Target, a fucose-specific lectin from Sistotremastrum (possibly one domain of it): MGDEDRVEVGAFTIKAGYSVDVTCTAMAAWHQRVWVYLKHQASASSTEDEDHEFVGGGKDNGTQDAMSTKSDSSIKTWSFAKNATTDRYIYVAIQHSTDGKDDTWKNSSVVGPIKIDLDANTIIGIFTSEDGADKSYDDCIVRVVTKKA

Starting design, a 63-residue minibinder: MSFKERLRAMISVFYSVFEALGLGDEPPEDAFIKVEYDPEINTLTLHMELSEELLEKLRERLR

Modelled complex:
Amino acid sequence: MGDEDRVEVGAFTIKAGYSVDVTCTAMAAWHQRVWVYLKHQASASSTEDEDHEFVGGGKDNGTQDAMSTKSDSSIKTWSFAKNATTDRYIYVAIQHSTDGKDDTWKNSSVVGPIKIDLDANTIIGIFTSEDGADKSYDDCIVRVVTKKA
Amino acid sequence: MSFKERLRAMISVFYSVFEALGLGDEPPEDAFIKVEYDPEINTLTLHMELSEELLEKLRERLR
């Protein structure tokens, strides 16, 4: 029995001319991992241009944990520069595990994209996850801050 | 999913977003989610509309 196949949820549109910072917070007792996919097409089946994996959680339920880049635990933000002419799209896949080990990961339910127009030059996208019916809190939150340079 | 379960899920989304953005532990009465379909990307997008006071708090936290 292996890890479940990832389920990509999107699309949050990054408008041409906007730069991006992505951060994730885990608030669940189970371990969490998030893939964030940057795509030039608004399709879950299309191949991403770049991706990034965040990991975290496995702490007391409700404790906020700033998730780290899988390959470098000191890095907690994925940033990328604007594309002056092309819209791009964010998809996410979120999984949870009781012990964080290989072959134990299951897909979380994801809600999003949630869009907040902060001001004329800043748009925020949010994805949230739930892994159980009794939770009044999300297990993971993905925050995509886009800014027009 | 029953109506009660759908309502609970929407409330949970509000609380989770506010907590994650540092806006407090209880969403205000005048925050709204509006659902819009974007046919260009075949996506239902949830627009969270906040008061100017809450937007200013969020701007300060993102500086």

The site centres on the target strand region from Val111 to Asp119. Binder strand 2 lies alongside it, sharing backbone hydrogen bonds with target Pro113 and Lys115. Binder helix 1 covers target Val111, Ile126 and Ile141, helix 2 meets Leu118 and Ile124, and the loop before strand 2 reaches Ala42 and Tyr89. All structures and shifts in binding described here come from computation, not measurement.

## Mutant 1

Glu19Tyr + Leu55Phe, in helices 1 and 2, is less likely to bind than the starting design, by the model. Binder Glu19 only grazes target Met27 and Gln64, while Leu55 rests against target Leu118. With both replaced by aromatic residues, the binder cannot be placed reliably. Either ring might crowd its surroundings, but the two effects cannot be separated.

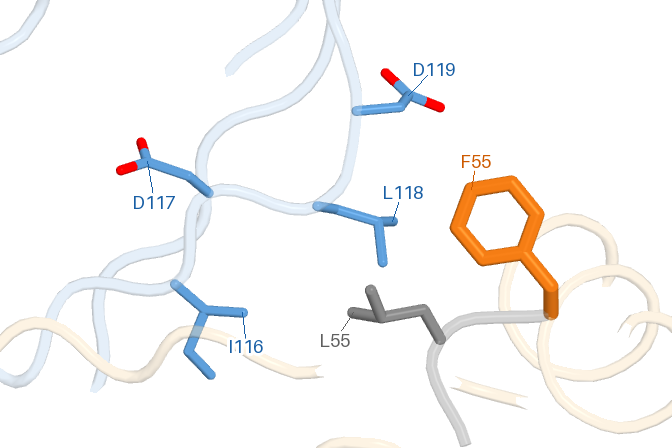
Leu55Phe near target Ile116, Asp117, Leu118 and Asp119, with the old side chain in gray, the new one in orange and target residues in blue. These views use one predicted model apiece and draw its polar contacts as dashes; the text follows the consensus of the predictions, so the two can differ.

## Mutant 2

Ile41Glu, in the loop before strand 2, gives a large predicted loss. Binder Ile41 sits against target Ala42 and Tyr89, whereas the glutamate version has no dependable placement. A methyl group and an aromatic ring make good partners for a hydrocarbon side chain and probably offer a carboxylate little in return for shedding water.

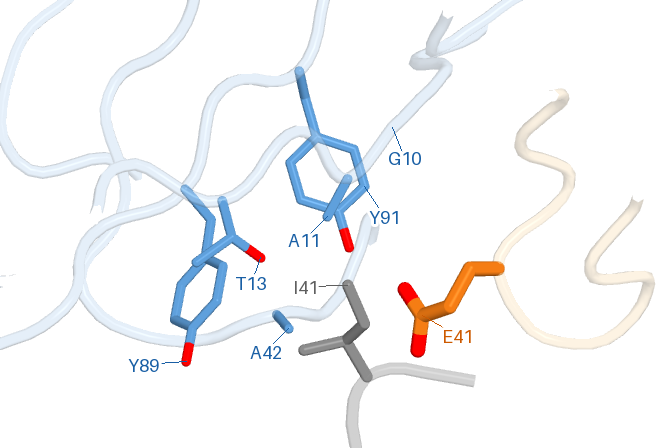
Ile41Glu, overlaid on the earlier design's pose, near target Ala11, Ala42, Tyr89 and Tyr91.

## Mutant 3

Ser12Leu, in helix 1, is expected to hurt. The binder's serine touches target Ser136, and with leucine the binding arrangement becomes uncertain. The nearby target surface is largely polar and charged, so a purely hydrophobic side chain may be a poor match.

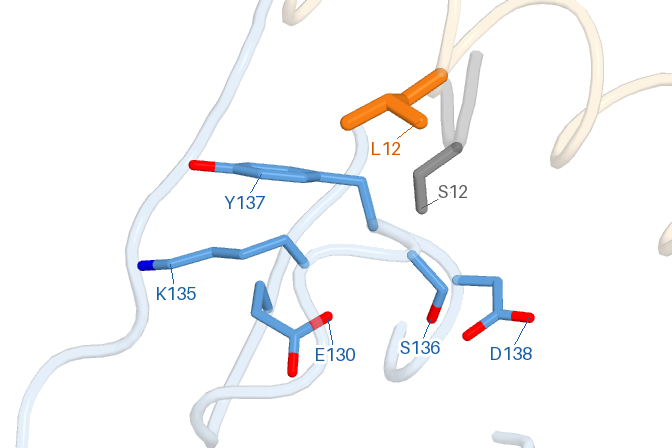
Ser12Leu near target Glu130, Lys135, Ser136 and Asp138.

## Mutant 4

Ser16Asn + Leu55Val, in helices 1 and 2, brings a predicted loss. Binder Ser16 touches target Asp138, while Asn16 instead hydrogen bonds to the backbone of target Ser136. Val55 keeps the contact with target Leu118. Elsewhere, binder Ser12 leaves target Ser136, Ile41 leaves Tyr89, and Thr43 loses its hydrogen bond to the Ala11 backbone. These losses may outweigh the new bond, though neither change can be singled out as their cause.

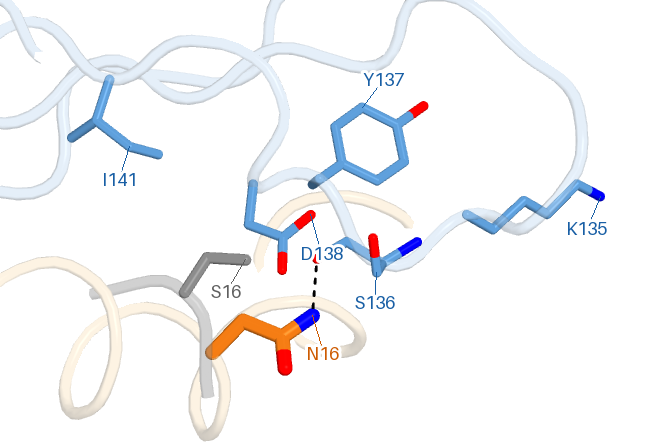
Ser16Asn near target Ser136, Tyr137, Asp138 and Ile141.

## Mutant 5

Leu46Arg + Leu55Ile, in strand 2 and helix 2, leaves predicted binding about level. Like the leucine, binder Arg46 touches target Ile114 and pairs with the Lys115 backbone. It adds a contact with target Val111 but lacks the backbone bond to Pro113. Ile55 still meets target Leu118. Arginine's aliphatic stem may stand in for leucine, and isoleucine preserves the chemistry at 55. The starting design remains the current lead.

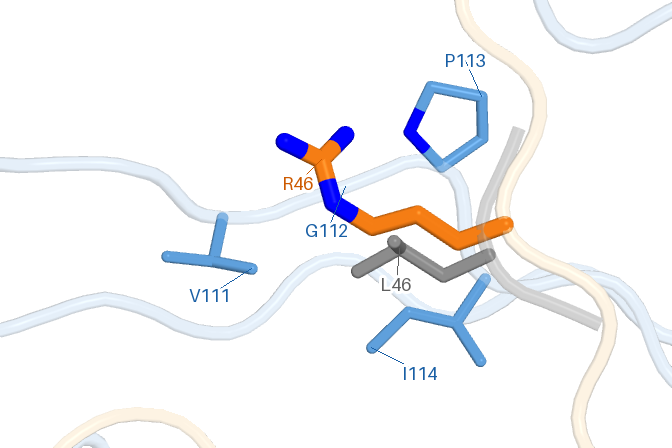
Leu46Arg near target Val111, Gly112, Pro113 and Ile114.

## Mutant 6

With Leu50Phe, in the loop after strand 2, the binder is less likely to bind, by the model. Binder Leu50 lies against target Ile116, but no well-defined complex emerges with phenylalanine. The ring is also hydrophobic, which suggests that shape matters at this position.

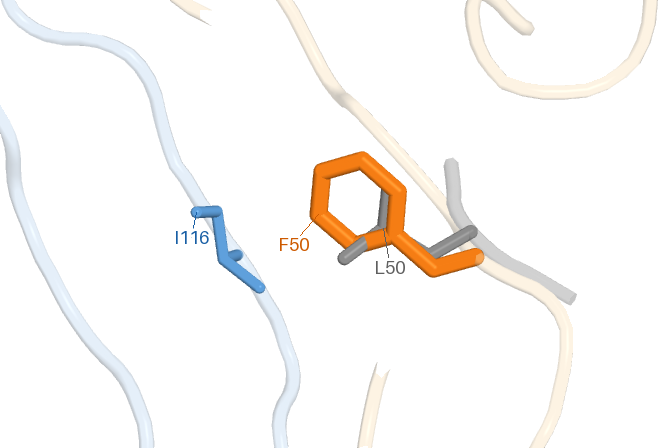
Leu50Phe beside target Ile116.

## Mutant 7

Ser16Lys, in helix 1, makes little predicted difference and is not kept. Where the serine touches target Asp138, the lysine reaches Thr128, hydrogen bonds to the Ser129 backbone and forms salt bridges with Glu130 and Asp139. Binder Ser12 meanwhile loses target Ser136. The charge complements this acidic patch, but the cost of desolvating and ordering a flexible lysine may cancel the benefit.

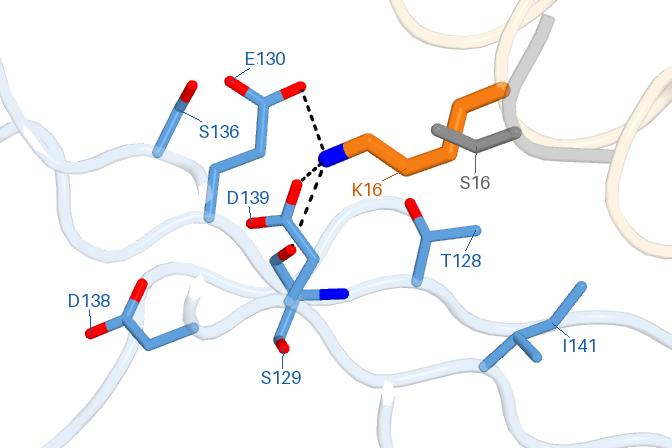
Ser16Lys near target Thr128, Ser129, Glu130, Asp138 and Asp139.

## Mutant 8

Leu50Gln is expected to hurt badly. The binder's loop leucine contacts target Ile116, and with glutamine the model settles on no clear placement. A polar amide is probably a poor substitute beside that hydrocarbon side chain, and it might also unsettle the loop itself.

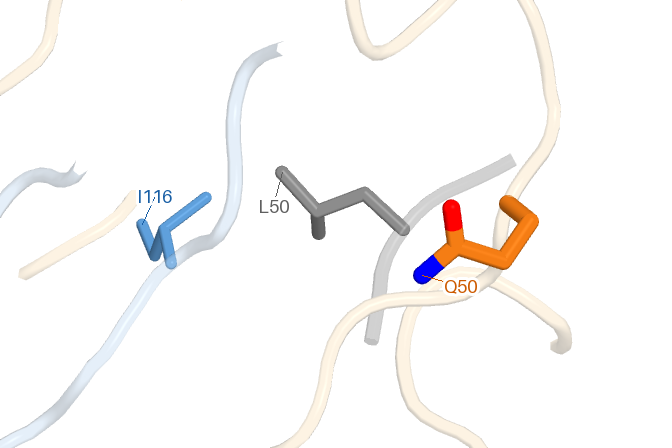
Leu50Gln, overlaid on the earlier design's pose, beside target Ile116.

## Mutant 9

Arg59His, in helix 2, produces a predicted loss. Binder Arg59 lies along target Leu118, hydrogen bonds to its backbone and forms a salt bridge with Asp119. Histidine offers only a hydrogen bond to Asp119, and the binder moves. Its Leu44 now pairs with the target's Lys115 backbone and Leu46 meets Ile116, but binder Ser16, Ala20 and Ile41 part from target Asp138, Ile141 and Ala42, respectively. Arginine's reach and charge seem to help hold the original alignment.

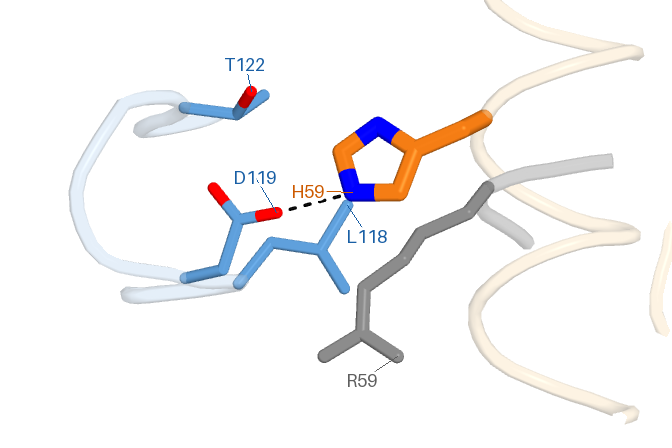
Arg59His near target Leu118, Asp119 and Thr122.

## Mutant 10

Leu62Asp, near the end of helix 2, is about neutral in the model and is not carried forward. The leucine touches target Ile124, whereas the aspartate touches Leu118 and forms a salt bridge with Lys147. Binder Leu21 gains target Ile116, Leu58 loses Ile124, and Arg59 stays against Asp119 without its salt bridge. The gains and losses appear to balance.

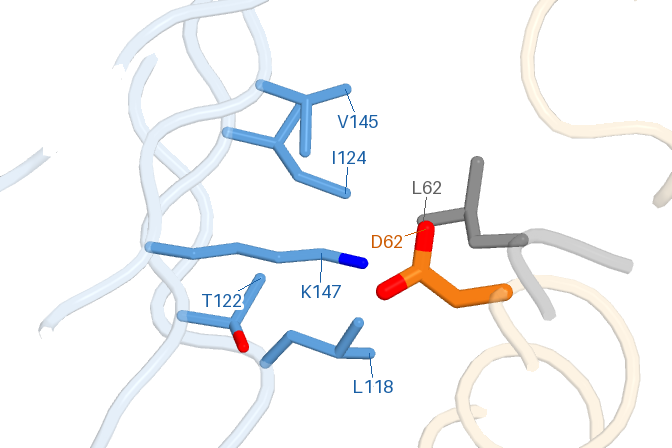
Leu62Asp near target Leu118, Ile124 and Lys147.

## Mutant 11

Ser12Arg + Val13Ala, both in helix 1, yields a predicted gain and becomes the current lead. Binder position 12 trades target Ser136 for Lys135, while Ala13 keeps the valine's contact with target Val111 and adds Tyr137. Binder Val17 gains target Ile114, and Leu58 loses Ile124. The smaller alanine may let the helix settle closer, and arginine may suit the polar surroundings better than the leucine of mutant 3. Neither change is tested alone, so the credit belongs to the pair.

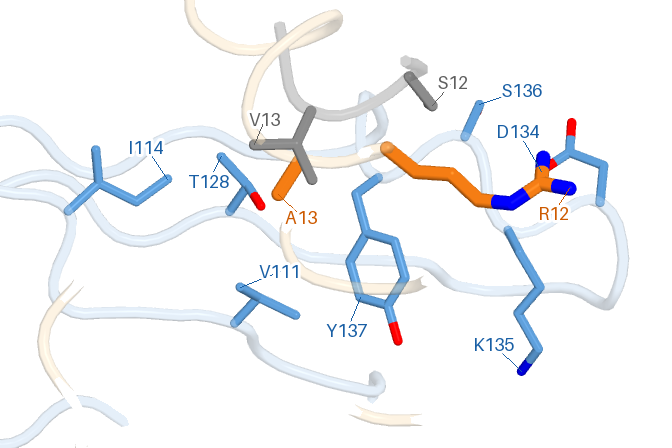
Ser12Arg + Val13Ala near target Val111, Ile114, Lys135, Ser136 and Tyr137.

## Mutant 12

Arg6Lys, early in helix 1, is expected to help, and it joins Arg12 and Ala13 in the current lead. Neither the arginine nor the lysine makes a lasting contact with the target, and the positive charge is retained. The contacts do not explain the result.

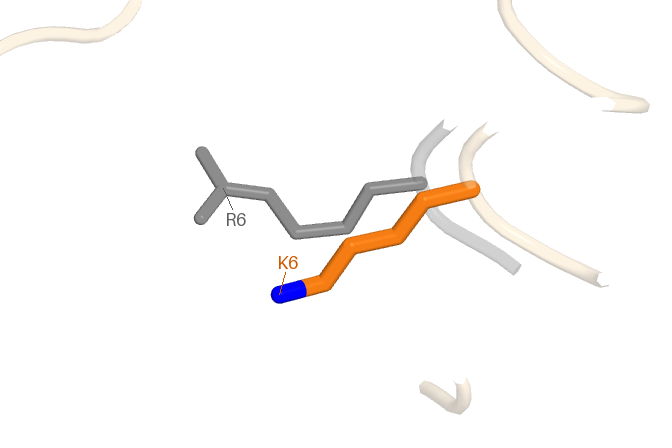
Arg6Lys, with no target residue close enough to be drawn.

## Mutant 13

Leu50Ile makes the design far less likely to bind, by the model. In the current lead, binder Leu50 only brushes target Ile116. The isoleucine has no persistent partner, and the binder shifts. Its Ala13 gains target Thr128 and Leu44 pairs with the Pro113 backbone, but its Glu19 comes close to the like-charged target Asp138. Binder Ile41 loses target Ala42 and Tyr89, and Thr43 loses its bond to Ala11. Since phenylalanine, glutamine and even an isomer all fare worse, leucine may matter more for shaping the binder's loop than for its light target contact.

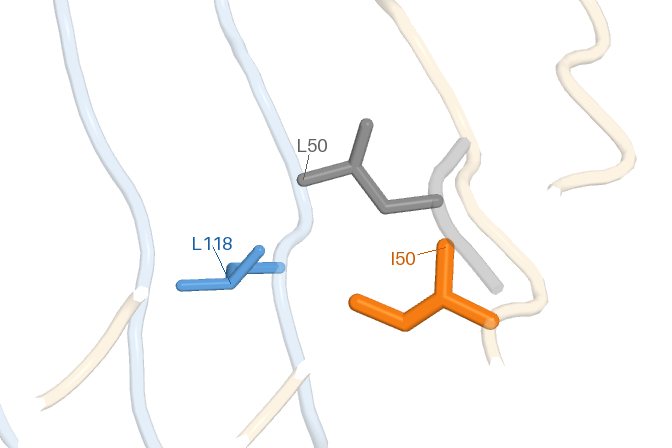
Leu50Ile near target Leu118, with the old binder overlaid on the new pose.

## Mutant 14

Ala20Ser, in helix 1, gives a predicted gain and is added to the current lead. Both the alanine and the serine make only glancing contact with target Ile141 and Arg143. A small hydroxyl could suit a partly exposed spot near an arginine, but no new bond appears, and the reason for the gain remains open.

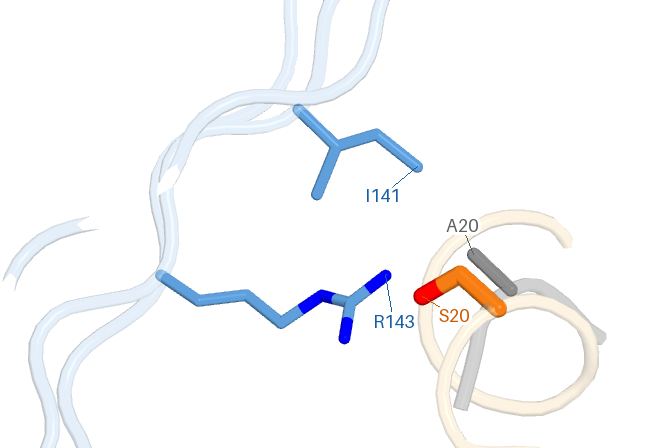
Ala20Ser near target Ile141 and Arg143.

## Mutant 15

Thr43Ile, in strand 2, is expected to hurt. Binder Thr43 hydrogen bonds to the backbone of target Ala11 and touches Pro113. Isoleucine, which has no hydroxyl, instead leans on target Ala11, Ala42 and Tyr89. Binder Val17 gains target Ile114 and His47 hydrogen bonds to Asp117, but Arg59 loses its salt bridge with Asp119. The added hydrophobic contact apparently does not repay the lost polar bonds.

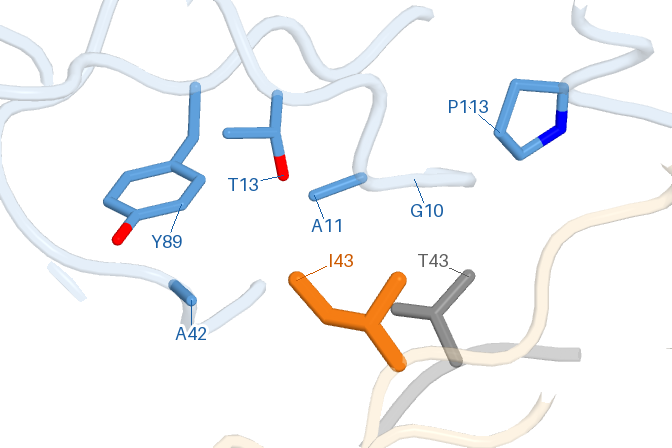
Thr43Ile near target Ala11, Ala42, Tyr89 and Pro113.

## Mutant 16

Ser16Arg + Ile41Glu, in helix 1 and the loop before strand 2, results in a large predicted loss. Binder Ser16 now just skims target Ile141, whereas Arg16 forms a salt bridge with Asp138. Glu41 gives up the isoleucine's contacts with target Ala11, Ala42 and Tyr89 to touch Ser43 and bond to the Ala44 backbone. Binder Met10 gains target Val111 and Gly112, Ala13 moves from Val111 to Thr128, Leu21 loses Ile126, and Thr43 loses its bond to Ala11. Given mutant 2, Glu41 is the likelier cause.

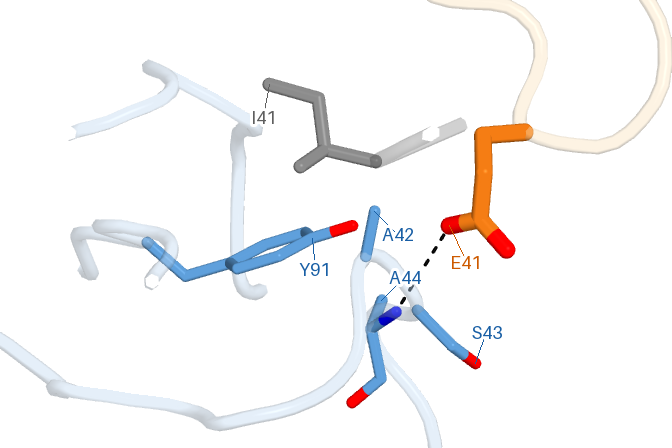
Ile41Glu near target Ala42, Ser43, Ala44 and Tyr91, with the old binder overlaid on the new pose.

## Mutant 17

Met48Leu, in strand 2, is much less likely to bind, by the model. Binder Met48 spans target Ile114 and Ile116 while pairing with the Lys115 backbone. Leucine keeps the pairing and the Ile116 contact but no longer reaches Ile114. Methionine's longer, unbranched chain probably fills the space across both isoleucines more completely.

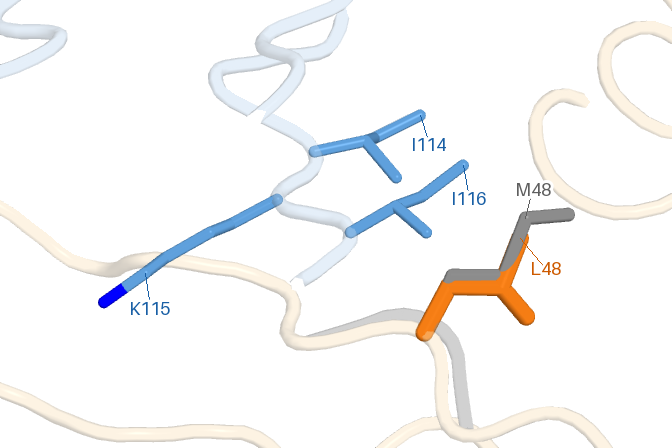
Met48Leu near target Ile114, Lys115 and Ile116.

## Mutant 18

Met10Gln + Ile41Glu, in helix 1 and the loop before strand 2, is expected to hurt severely. Binder Met10 hardly reaches target Val111, whereas Gln10 touches Val111 and Gly112 and hydrogen bonds to the Pro113 backbone. Glu41 again leaves target Ala11, Ala42 and Tyr89, touching Ser43 and bonding to Tyr91 and the Ala44 backbone. Binder Ala13 moves from target Val111 to Thr128, Phe14 gains Ile114, Leu21 loses Ile126, and Thr43 switches its bond from Ala11 to Gly10. The resemblance to mutant 16 points to Glu41 and leaves the effect of Gln10 unknown.

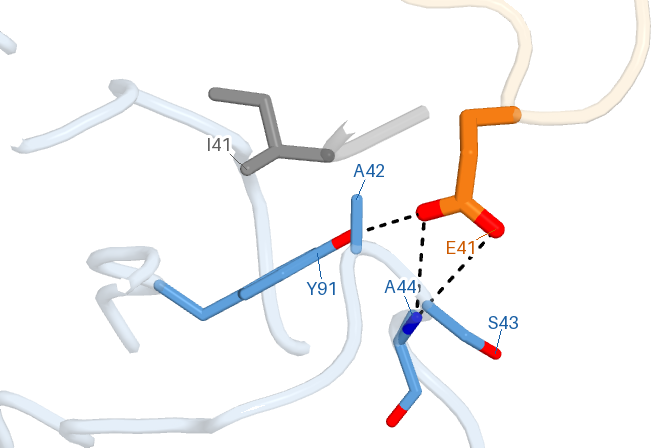
Ile41Glu near target Ala42, Ser43, Ala44 and Tyr91, with the old binder laid onto the new pose.

## Final design

The best design is mutant 14, which carries Arg6Lys + Ser12Arg + Val13Ala + Ala20Ser. By the model, it is far more likely to bind than the starting design, and its interface is predicted with confidence.

Final sequence: MSFKEKLRAMIRAFYSVFESLGLGDEPPEDAFIKVEYDPEINTLTLHMELSEELLEKLRERLR

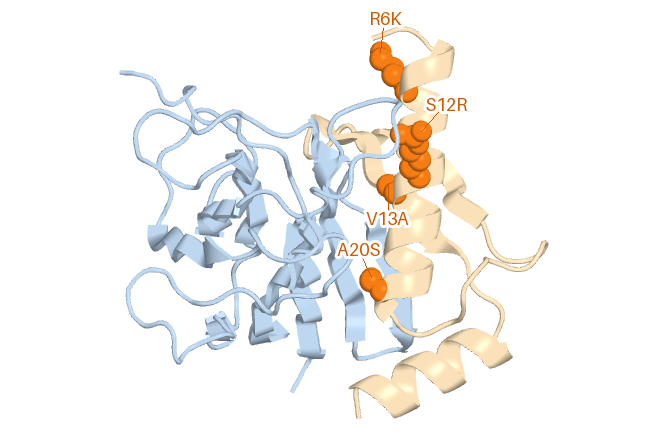
The whole final complex, with the target in pale blue, the binder in pale orange and side chains that differ from the start as orange spheres.

## What the target wants

The predictions favor a binder strand whose backbone pairs with target Pro113 and Lys115 through positions 46 and 48, with methionine at 48 spanning Ile114 and Ile116. At one end, they favor hydrophobic Ile41 against target Ala11, Ala42 and Tyr89, and the hydroxyl of Thr43 bonded to the Ala11 backbone. At the other, they favor leucine at 50, aliphatic residues at 55 and 58 against target Leu118, and the long, positive Arg59 reaching Asp119.

In helix 1, binder Val17 and Leu21 cover target Ile126. The predicted gains all arise in this helix: Arg12 together with a small Ala13 over target Val111, plus Lys6 and Ser20 for reasons the contacts do not reveal.

The predictions argue most strongly against glutamate at 41, leucine at 48, and glutamine or isoleucine at 50. They also disfavor phenylalanine at 50, leucine at 12, isoleucine at 43 and histidine at 59. New salt bridges from positions 16 and 62 bring no predicted gain, so preserving the strand pairing and the close hydrophobic fit around it appears to matter more than adding charge pairs at the rim.